Substitutions in a minibinder against prephenate dehydratase

Target, prephenate dehydratase from Lactobacillaceae (possibly one domain of it): MTRLAVLGPAGTFSDVAAQQYQQTHSEIDQLVYYDNIGKVGQSVDCKGQLAILPLENTLDGYVERTLTLLKAGQLHVVGTATVPVHFALVANCQRLDQVKRVYVQFKTKGQCLNILHQMPQAELSITESNMLSFNKLKTAEFGDAAIIPQFHLSDLPQTADFLIREQVADSLENETRFIVVQAVAARVPIVKFDATETFRFLCYITPNTDRSGLLYDILGYFARANLNLIALMSGPTKRKMGTYSFYIEVGGLGQHIPELQKTLDTLRKNNYQVLDLGLFAAKF

Starting binder, 67 residues: GKREKFKKKLEKLEKEFLEALRNSKRPTASDFYQILKKFLEENPLDEEEMEEFEKYFLEFIRKNLRR

Predicted starting complex, target first:
């Protein structure tokens, strides 16, 4: 019996990611909703509970709260889920020139400017969440519209024949990456990898010195492991001014894992602190 | 000036990185490292230039790699 903590409420992108992960991980028999990312991350101190956290959005970048939780060193990544971020315009009218008001969440507005510019006569009403924008459709009058996540289209109220425009985001390649975590005090994930099976590995590397060229040197250590570079980011540490931690995400084949382990050992021997955030199969 | 010359070198390096991305859906750490190694051998950088280069490289990676 395993529970999966997720940022609530139900019907959000986090919920979609949690359900998607649950579909391929039958040991998870319950989703548990929390009202902020910190509580979700802290919940993995419970027996047998995993958490799913948003890591990165294509347009918005990394989720700072999640990175802070990872840097604390108490979480170990055991999986991922990726959710496409598609939006639809839903209007209680027959044509776009009849739209009088568009309910839209602030960040969603910034991602859907092209469709909004096609309705210059419409007044924008900014909502605090995409779910609130969707809920406005339940009481929509003629000329009311909302921009909503596309996965909500199946739940539209049957009170009107809505005008629907799918994929109204300015960029169609938007997605949010999620990580599934467990407490470090729990077991390290045991996943057997065939030579050709793909994996991802996440870590923070903190040099003990402060000089230019550290990033180039770190990249050199990874170069011999024949791993794909997926993500690389840096930021200052809290402990010393001018000292940076490097978040690194790499991918590869099972046959490359022994050289990855050797690379991490070599980094440690050369006075780099390596915070191992997890090695897991990336099969979505 | 010196700063303008450095920025032109970064533009040339960016073209090499973009070519590597065009030739490989998932470039390796070695692919980037070899390009960087050659660049730094041909274009020695002082400490200030190295810091600016590393910030540029991080931003390039953020903008251009598929995840």
């Amino acid at each position: 019996m395993t529970r999966l903590a997720v940022l609530g409420p139900a019907g959000t992108f986090s919920d979609v990611a949690a359900q998607q992960y649950q579909q391929t991980h039958s040991e998870i028999d319950q989703l548990v909703y929390y009202d902020n990312i910190g509580k979700v991350g802290q919940s993995v101190d419970c027996k047998g509970q995993l958490a799913i956290l948003p890591l990165e959005n294509t347009l918005d970048g990394y989720v700072e709260r999640t990175l802070t939780l990872l840097k604390a060193g108490q979480l170990h990544v055991v999986g991922t889920a990726t959710v496409p971020v598609h939006f639809a315009l839903v209007a209680n009218c027959q044509r776009l020139d009849q739209v009088k008001r568009v309910y839209v969440q602030f960040k969603t507005k910034g991602q859907c400017l092209n469709i909004l510019h096609q309705m210059p006569q419409a007044e924008l009403s900014i909502t605090e969440s995409n779910m609130l924008s969707f809920n406005k459709l339940k009481t929509a009058e003629f000329g009311d519209a909302a921009i909503i996540p596309q996965f909500h289209l199946s739940d539209l109220p049957q009170t009107a024949d809505f005008l629907i425009r799918e994929q109204v985001a300015d960029s169609l390649e938007n997605e949010t990456r999620f990580i599934v975590v467990q407490a470090v005090a729990a077991r390290v994930p045991i996943v057997k990898f065939d030579a050709t099976e793909t994996f991802r590995f996440l870590c923070y590397i903190t040099p003990n010195t402060d000089r230019s060229g550290l990033l180039y040197d770190i990249l050199g250590y990874f170069a011999r492991a024949n791993l794909n570079l997926i993500a690389l980011m840096s930021g200052p540490t809290k402990r010393k001014m001018g000292t940076y931690s490097f978040y690194i995400e790499v991918g590869g084949l099972g046959q490359h894992i022994p050289e990855l382990q050797k690379t991490l050992d070599t980094l440690r021997k050369n006075n780099y602190q390596v915070l191992d955030l997890g090695l897991f199969a990336a099969k979505f | 000036g010196k700063r303008e010359k450095f920025k032109k070198k970064l533009e040339k390096l960016e073209k090499e990185f973009l070519e590597a991305l065009r030739n490989s859906k998932r470039p390796t750490a070695s692919d980037f490292y070899q390009i960087l190694k050659k660049f730094l051998e041909e274009n020695p950088l002082d400490e200030e230039e190295m810091e600016e280069f590393e910030k540029y490289f991080l931003e390039f990676i953020r903008k251009n790699l598929r995840r």

The site on the target comprises a helix bearing Leu215, Tyr216, Leu219, Phe222 and Ala223, the loop leading into it, and a largely hydrophobic strand from Asn228 to Ser234. The target's charged Glu56, Arg177 and Arg200 lie alongside. The binder meets this surface with helices 2 and 3, the loop before helix 2 and its C-terminal tail. All structures and outcomes here are computed, not measured.

1. What do K55S and R66K do? Binder Lys55 in helix 3 has no lasting target contact, and Arg66 in the tail only grazes target Ile230. Result: The variant is superior by the score and becomes the current lead. Ser55 stays clear of the target, while Lys66 brushes target Glu173 and Ile230. These faint contacts do not explain the gain.

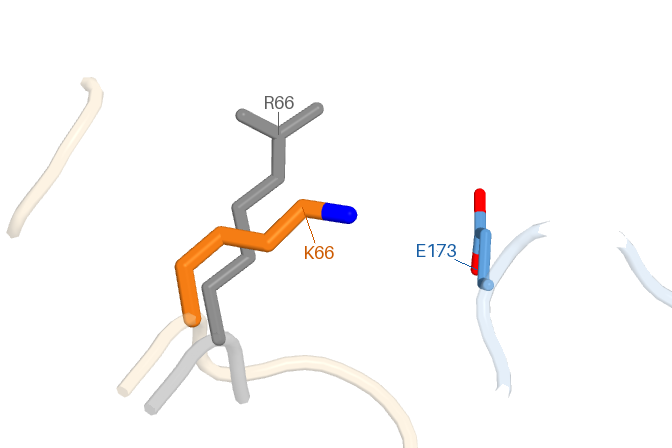
R66K near target Glu173, with the old side chain gray, the new one orange and the target blue. In every panel, a dashed line is a polar contact in that particular model; some don't hold up in repeat predictions, and the text doesn't count them.

2. How does the design respond to A29V and L58V? Binder Ala29 in helix 2 rests on target Phe222 and shares a backbone hydrogen bond with Leu227. Binder Leu58 in helix 3 touches target Leu215, Leu232 and Met233. Result: Tighter binding is predicted, and both substitutions are kept. Val29 retains alanine's contacts and adds target Leu219, Ala223 and Leu229, while Val58 gives up Leu215. Better filling of the hydrophobic space between the target's helix and strand is a plausible reason, though neither substitution is tested alone.

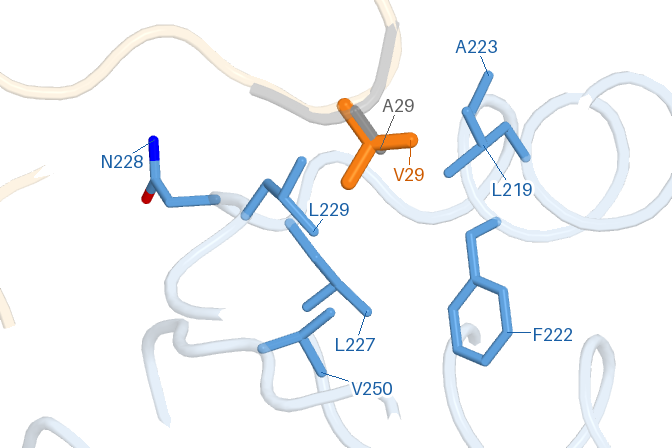
A29V among target Leu219, Phe222, Ala223, Leu227 and Leu229.

3. What follows from V29K and L40V in helix 2? Binder Val29 occupies that hydrophobic space, and Leu40 leans on target Tyr216. Result: This variant is far inferior by the score and is dropped. It cannot be placed reliably on the target, so its contacts are unknown. Burying a long, charged lysine among nonpolar residues is probably costly, although Val40 may contribute.

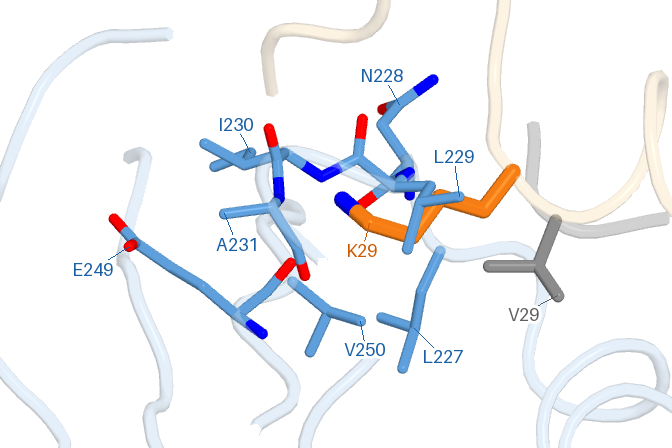
V29K laid onto the earlier design's pose, near target Leu227, Leu229, Glu249 and Val250.

4. Does L65I make a difference? Binder Leu65 in the tail lies against target Leu229. Result: The variant is predicted to bind more tightly and takes over as the current lead. Ile65 contacts target Ile230 instead, and binder Arg62 leaves target Tyr62. Isoleucine has leucine's size but branches nearer the backbone, a shape that may suit this part of the strand.

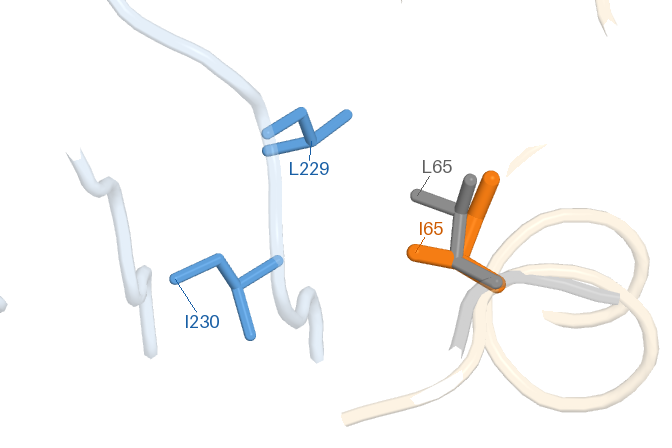
L65I beside target Leu229 and Ile230.

5. What happens with L13S and Y33H? Binder Leu13 in helix 1 has no stable target contact. Tyr33 in helix 2 hydrogen-bonds to target Tyr216 and lies across it, Leu219, Gly220 and Ala223. Result: Predicted binding is weaker, so the current lead stands. His33 keeps those neighbors but loses the hydrogen bond, while binder Arg26 gains one to the backbone of target Phe284. The smaller ring could be responsible, or a polar serine could unsettle the binder's own core.

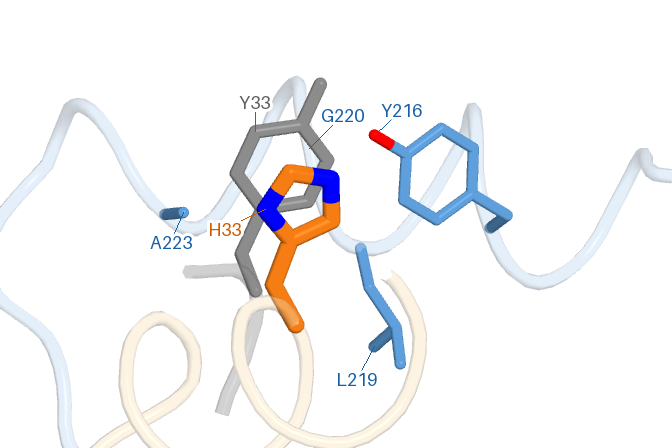
Y33H against target Tyr216, Leu219, Gly220 and Ala223.

6. How do E54H and F57Y in helix 3 fare? Binder Glu54 hydrogen-bonds to the target backbone from Gly213 to Tyr216, and binder Phe57 sits on target Leu219, Leu229 and Leu232. Result: By the score the pair is far inferior, and it is discarded. His54 touches target Leu215 without the hydrogen bonds, and Tyr57 trades target Leu229 for Leu215. Binder Arg26 and Val29 also lose backbone hydrogen bonds to the target. Glutamate probably caps the exposed backbone NH groups at the start of the target helix, which histidine would do poorly. A hydroxyl among leucines may add to the cost.

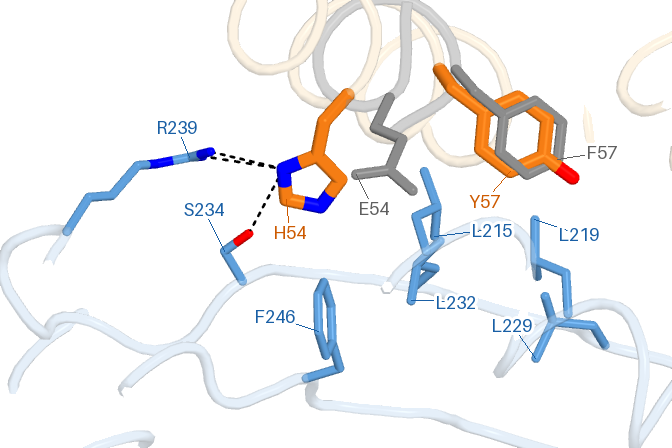
E54H and F57Y with target Leu215, Leu219, Leu229 and Leu232.

7. What is the effect of K8R? Binder Lys8 in helix 1 makes no persistent contact with the target. Result: The variant is about level by the score and is not adopted. Arg8 makes none either, and keeping the same charge away from the interface presumably changes little.

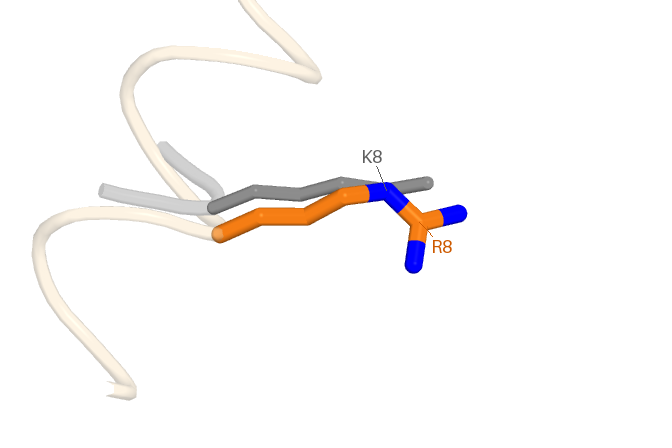
K8R, with no target residue near enough to be drawn.

8. What if Y33H is paired with I61V? Binder Tyr33 lies along the target helix, bonded to Tyr216, and binder Ile61 in helix 3 touches target Leu229. Result: Predicted binding is essentially unchanged, and the current lead stays. His33 again lacks the hydrogen bond, Val61 touches target Leu229 and Ala231, and binder Arg67 loses its packing against target Glu56. This suggests that L13S contributed to the decline in variant 5, unless Val61 is offsetting a cost of histidine here.

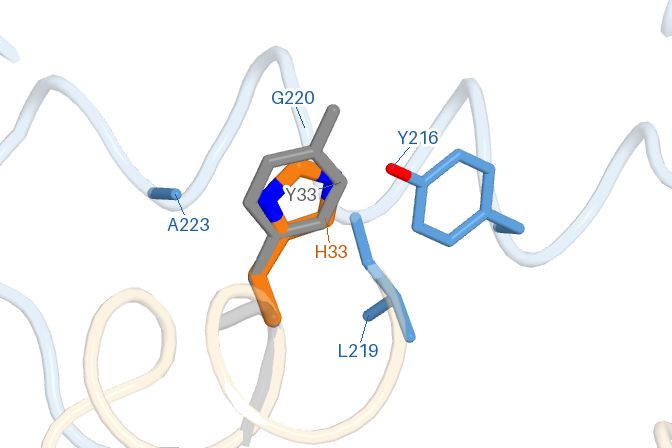
Y33H beside target Tyr216, Leu219, Gly220 and Ala223.

9. What comes of E47Q and R67H? Binder Glu47 in helix 3 skims target Ser212. The binder's last residue, Arg67, forms a salt bridge with target Glu56, touches Ile230 and the like-charged Arg177, and bonds through its backbone to Arg200. Result: The variant is inferior by the score and is set aside. Gln47 still skims Ser212. His67 gains a hydrogen bond to Arg177 but loses the salt bridge. That loss may be the cause, even though binder Arg62 now pairs with Glu56.

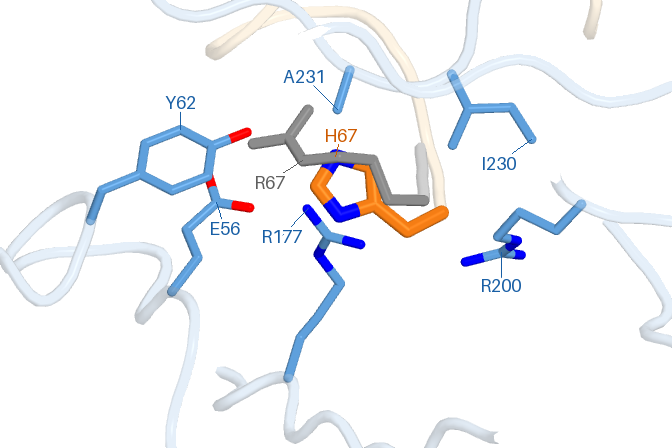
R67H near target Glu56, Arg177, Arg200 and Ile230.

10. Does E47D alter the picture? Binder Glu47 has only marginal contact with target Ser212. Result: Binding is predicted to be about the same, so the current lead is retained. Asp47 rests against Ser212 and hydrogen-bonds to it, while binder Glu54 loses its bond to the backbone of target Leu214. The gain and loss may cancel.

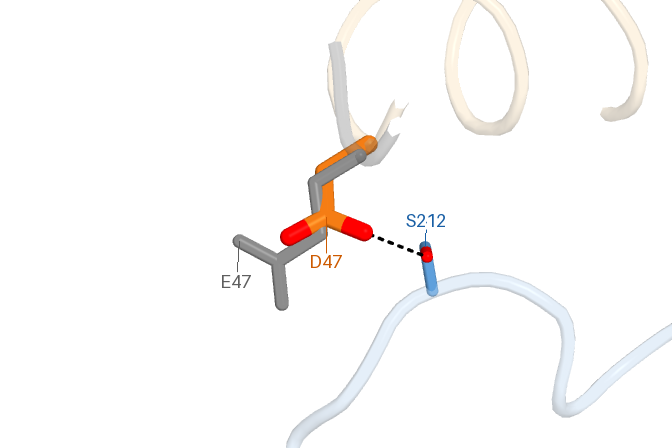
E47D next to target Ser212.

11. How do Y33W and E51R compare with the current lead? Binder Tyr33 covers the target helix and bonds to Tyr216, while binder Glu51 in helix 3 just reaches target Ser212. Result: The variant is predicted to bind more weakly and is not kept. Trp33 covers the same residues without the hydrogen bond, and Arg51 forms a salt bridge with target Asp210. The bulkier ring may fit less well, at a cost the new bridge does not repay, but the effects cannot be separated.

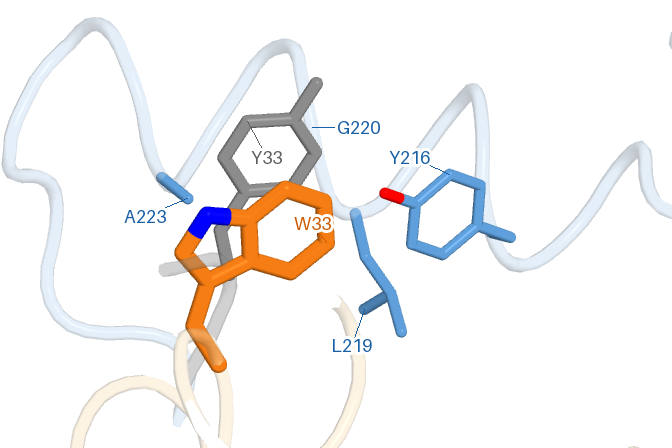
Y33W over target Tyr216, Leu219, Gly220 and Ala223.

12. What do E54A and R67N bring? Binder Glu54 bonds to the start of the target helix, and Arg67 pairs with target Glu56. Result: Far weaker binding is predicted, and the current lead remains. Ala54 touches only target Leu215, and Asn67 only target Leu253. The binder shifts, with its Val29 leaving target Leu219 and meeting Asn226. Removing polar anchors at both ends of the interface probably lets it slide.

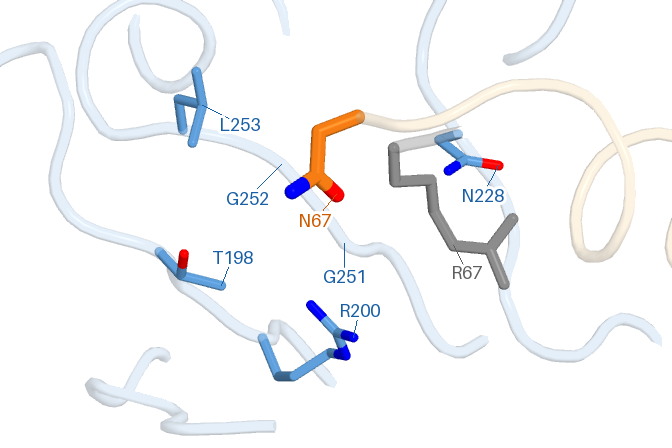
R67N with the old binder laid onto the new pose, near target Arg200, Asn228 and Leu253.

13. What does R62L do? Binder Arg62 in helix 3 hydrogen-bonds to the backbone of target Thr58. Result: The substitution leaves the design far inferior by the score and is rejected. Leu62 loses that bond and settles on target Ala231 and Leu232. The binder moves, separating its Val29 from target Phe222 and its Arg26 from target Phe284. Arginine's long polar reach may help set the orientation, whereas leucine may draw helix 3 toward the hydrophobic strand.

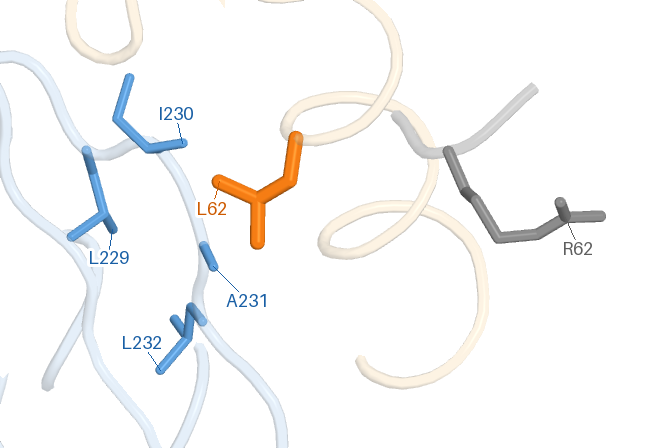
R62L with the old binder laid onto the new pose, beside target Leu229, Ile230, Ala231 and Leu232.

14. How does E47V fare? Binder Glu47 lightly brushes target Ser212. Result: The variant is comparable by the score, and the current lead is unchanged. Val47 makes the same faint contact. With both aspartate and valine tolerated, this position seems to matter little, which points to R67H as the likelier cause in variant 9.

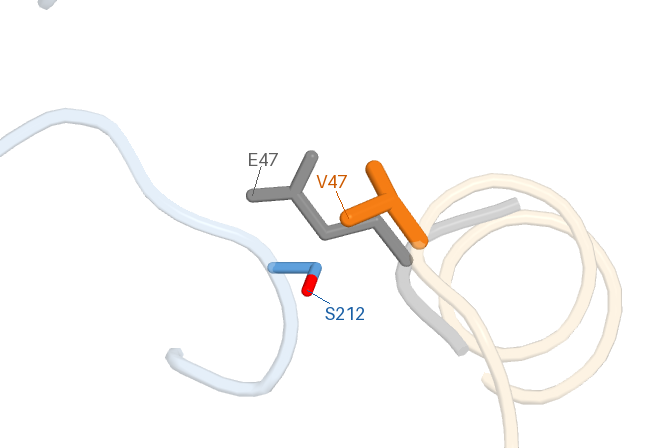
E47V next to target Ser212.

15. What happens when Y33M joins R67V? Binder Tyr33 bonds to target Tyr216, and binder Arg67 engages target Glu56, Arg177, Arg200 and Ile230. Result: The pair is predicted to bind far more weakly and is dropped. Met33 loses the hydrogen bond and the contact with target Gly220, and Val67 keeps only Arg177 and Ile230. Binder Phe32, Lys37 and Glu54 also lose contacts. Neither new side chain can replace the old polar interactions, so both may contribute.

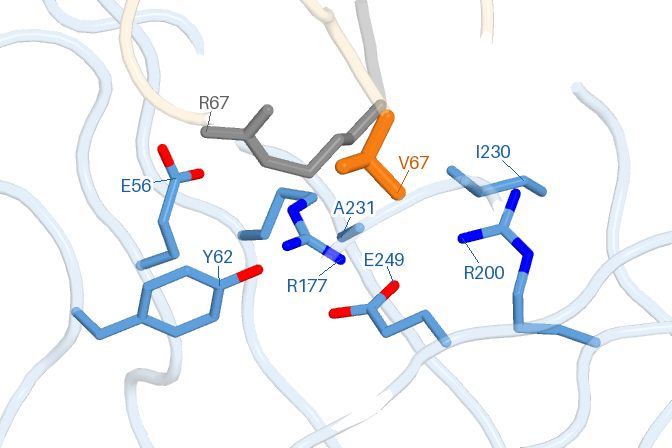
R67V near target Glu56, Arg177, Arg200 and Ile230.

16. What is the effect of E54W? Binder Glu54 hydrogen-bonds to the backbone of target Gly213, Leu214, Leu215 and Tyr216. Result: By the score this variant is far inferior, and the current lead holds. Trp54 lies against target Leu215, Tyr216 and Leu219 but makes none of those bonds. Binder Met50 and Phe57 lose touch with target Gly213 and Leu229, respectively. As a lone substitution, this is the clearest sign that hydrophobic bulk does not replace the likely helix cap.

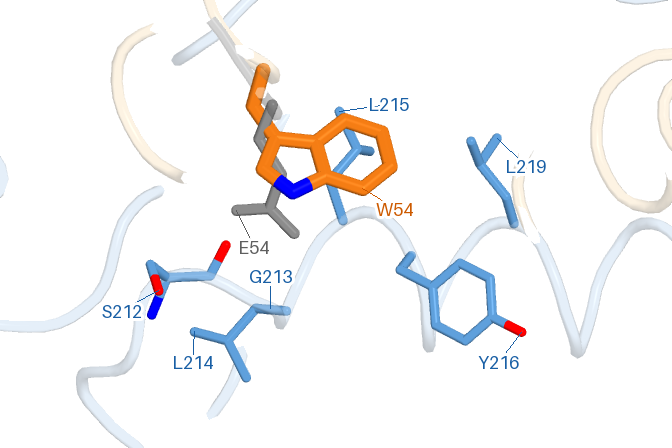
E54W beside target Gly213, Leu214, Leu215, Tyr216 and Leu219.

The best design overall is variant 4, which carries A29V, K55S, L58V, L65I and R66K. It is far superior to the starting binder by the score, and its interface is predicted with confidence.

Final binder: GKREKFKKKLEKLEKEFLEALRNSKRPTVSDFYQILKKFLEENPLDEEEMEEFESYFVEFIRKNIKR

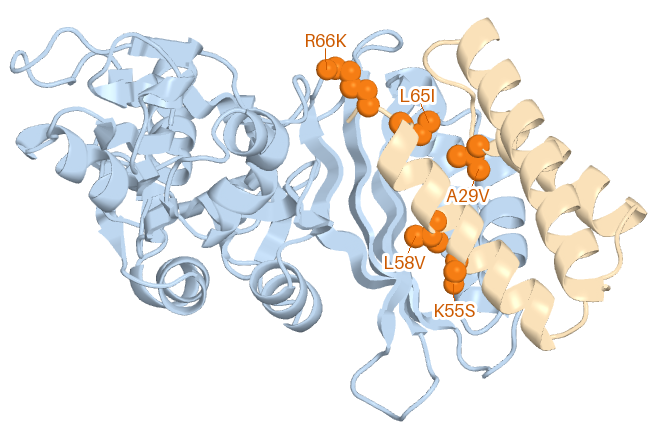
The final complex, with the target pale blue, the binder pale orange and side chains that differ from the start as orange spheres.

What does this target want from a binder? The predictions favor a hydrophobic center held in place by polar anchors. At the center, they favor a compact nonpolar side chain such as valine at binder position 29, with Phe32, Phe57, Val58, Ile61 and Ile65 along the target strand. Binder Tyr33 covers the target helix and bonds to Tyr216, and no variant replacing it comes out ahead, though each carries a second substitution.

Around that center, the predictions favor binder Glu54 at the start of the target helix, Arg62 reaching the backbone of target Thr58, and Arg67 pairing with target Glu56. Single substitutions support the first two, while the case for Arg67 rests on paired ones. Binder positions 8 and 47 tolerate the changes tried alone. The predictions argue against a long, charged residue at position 29, and against trading the polar anchors for hydrophobic contact.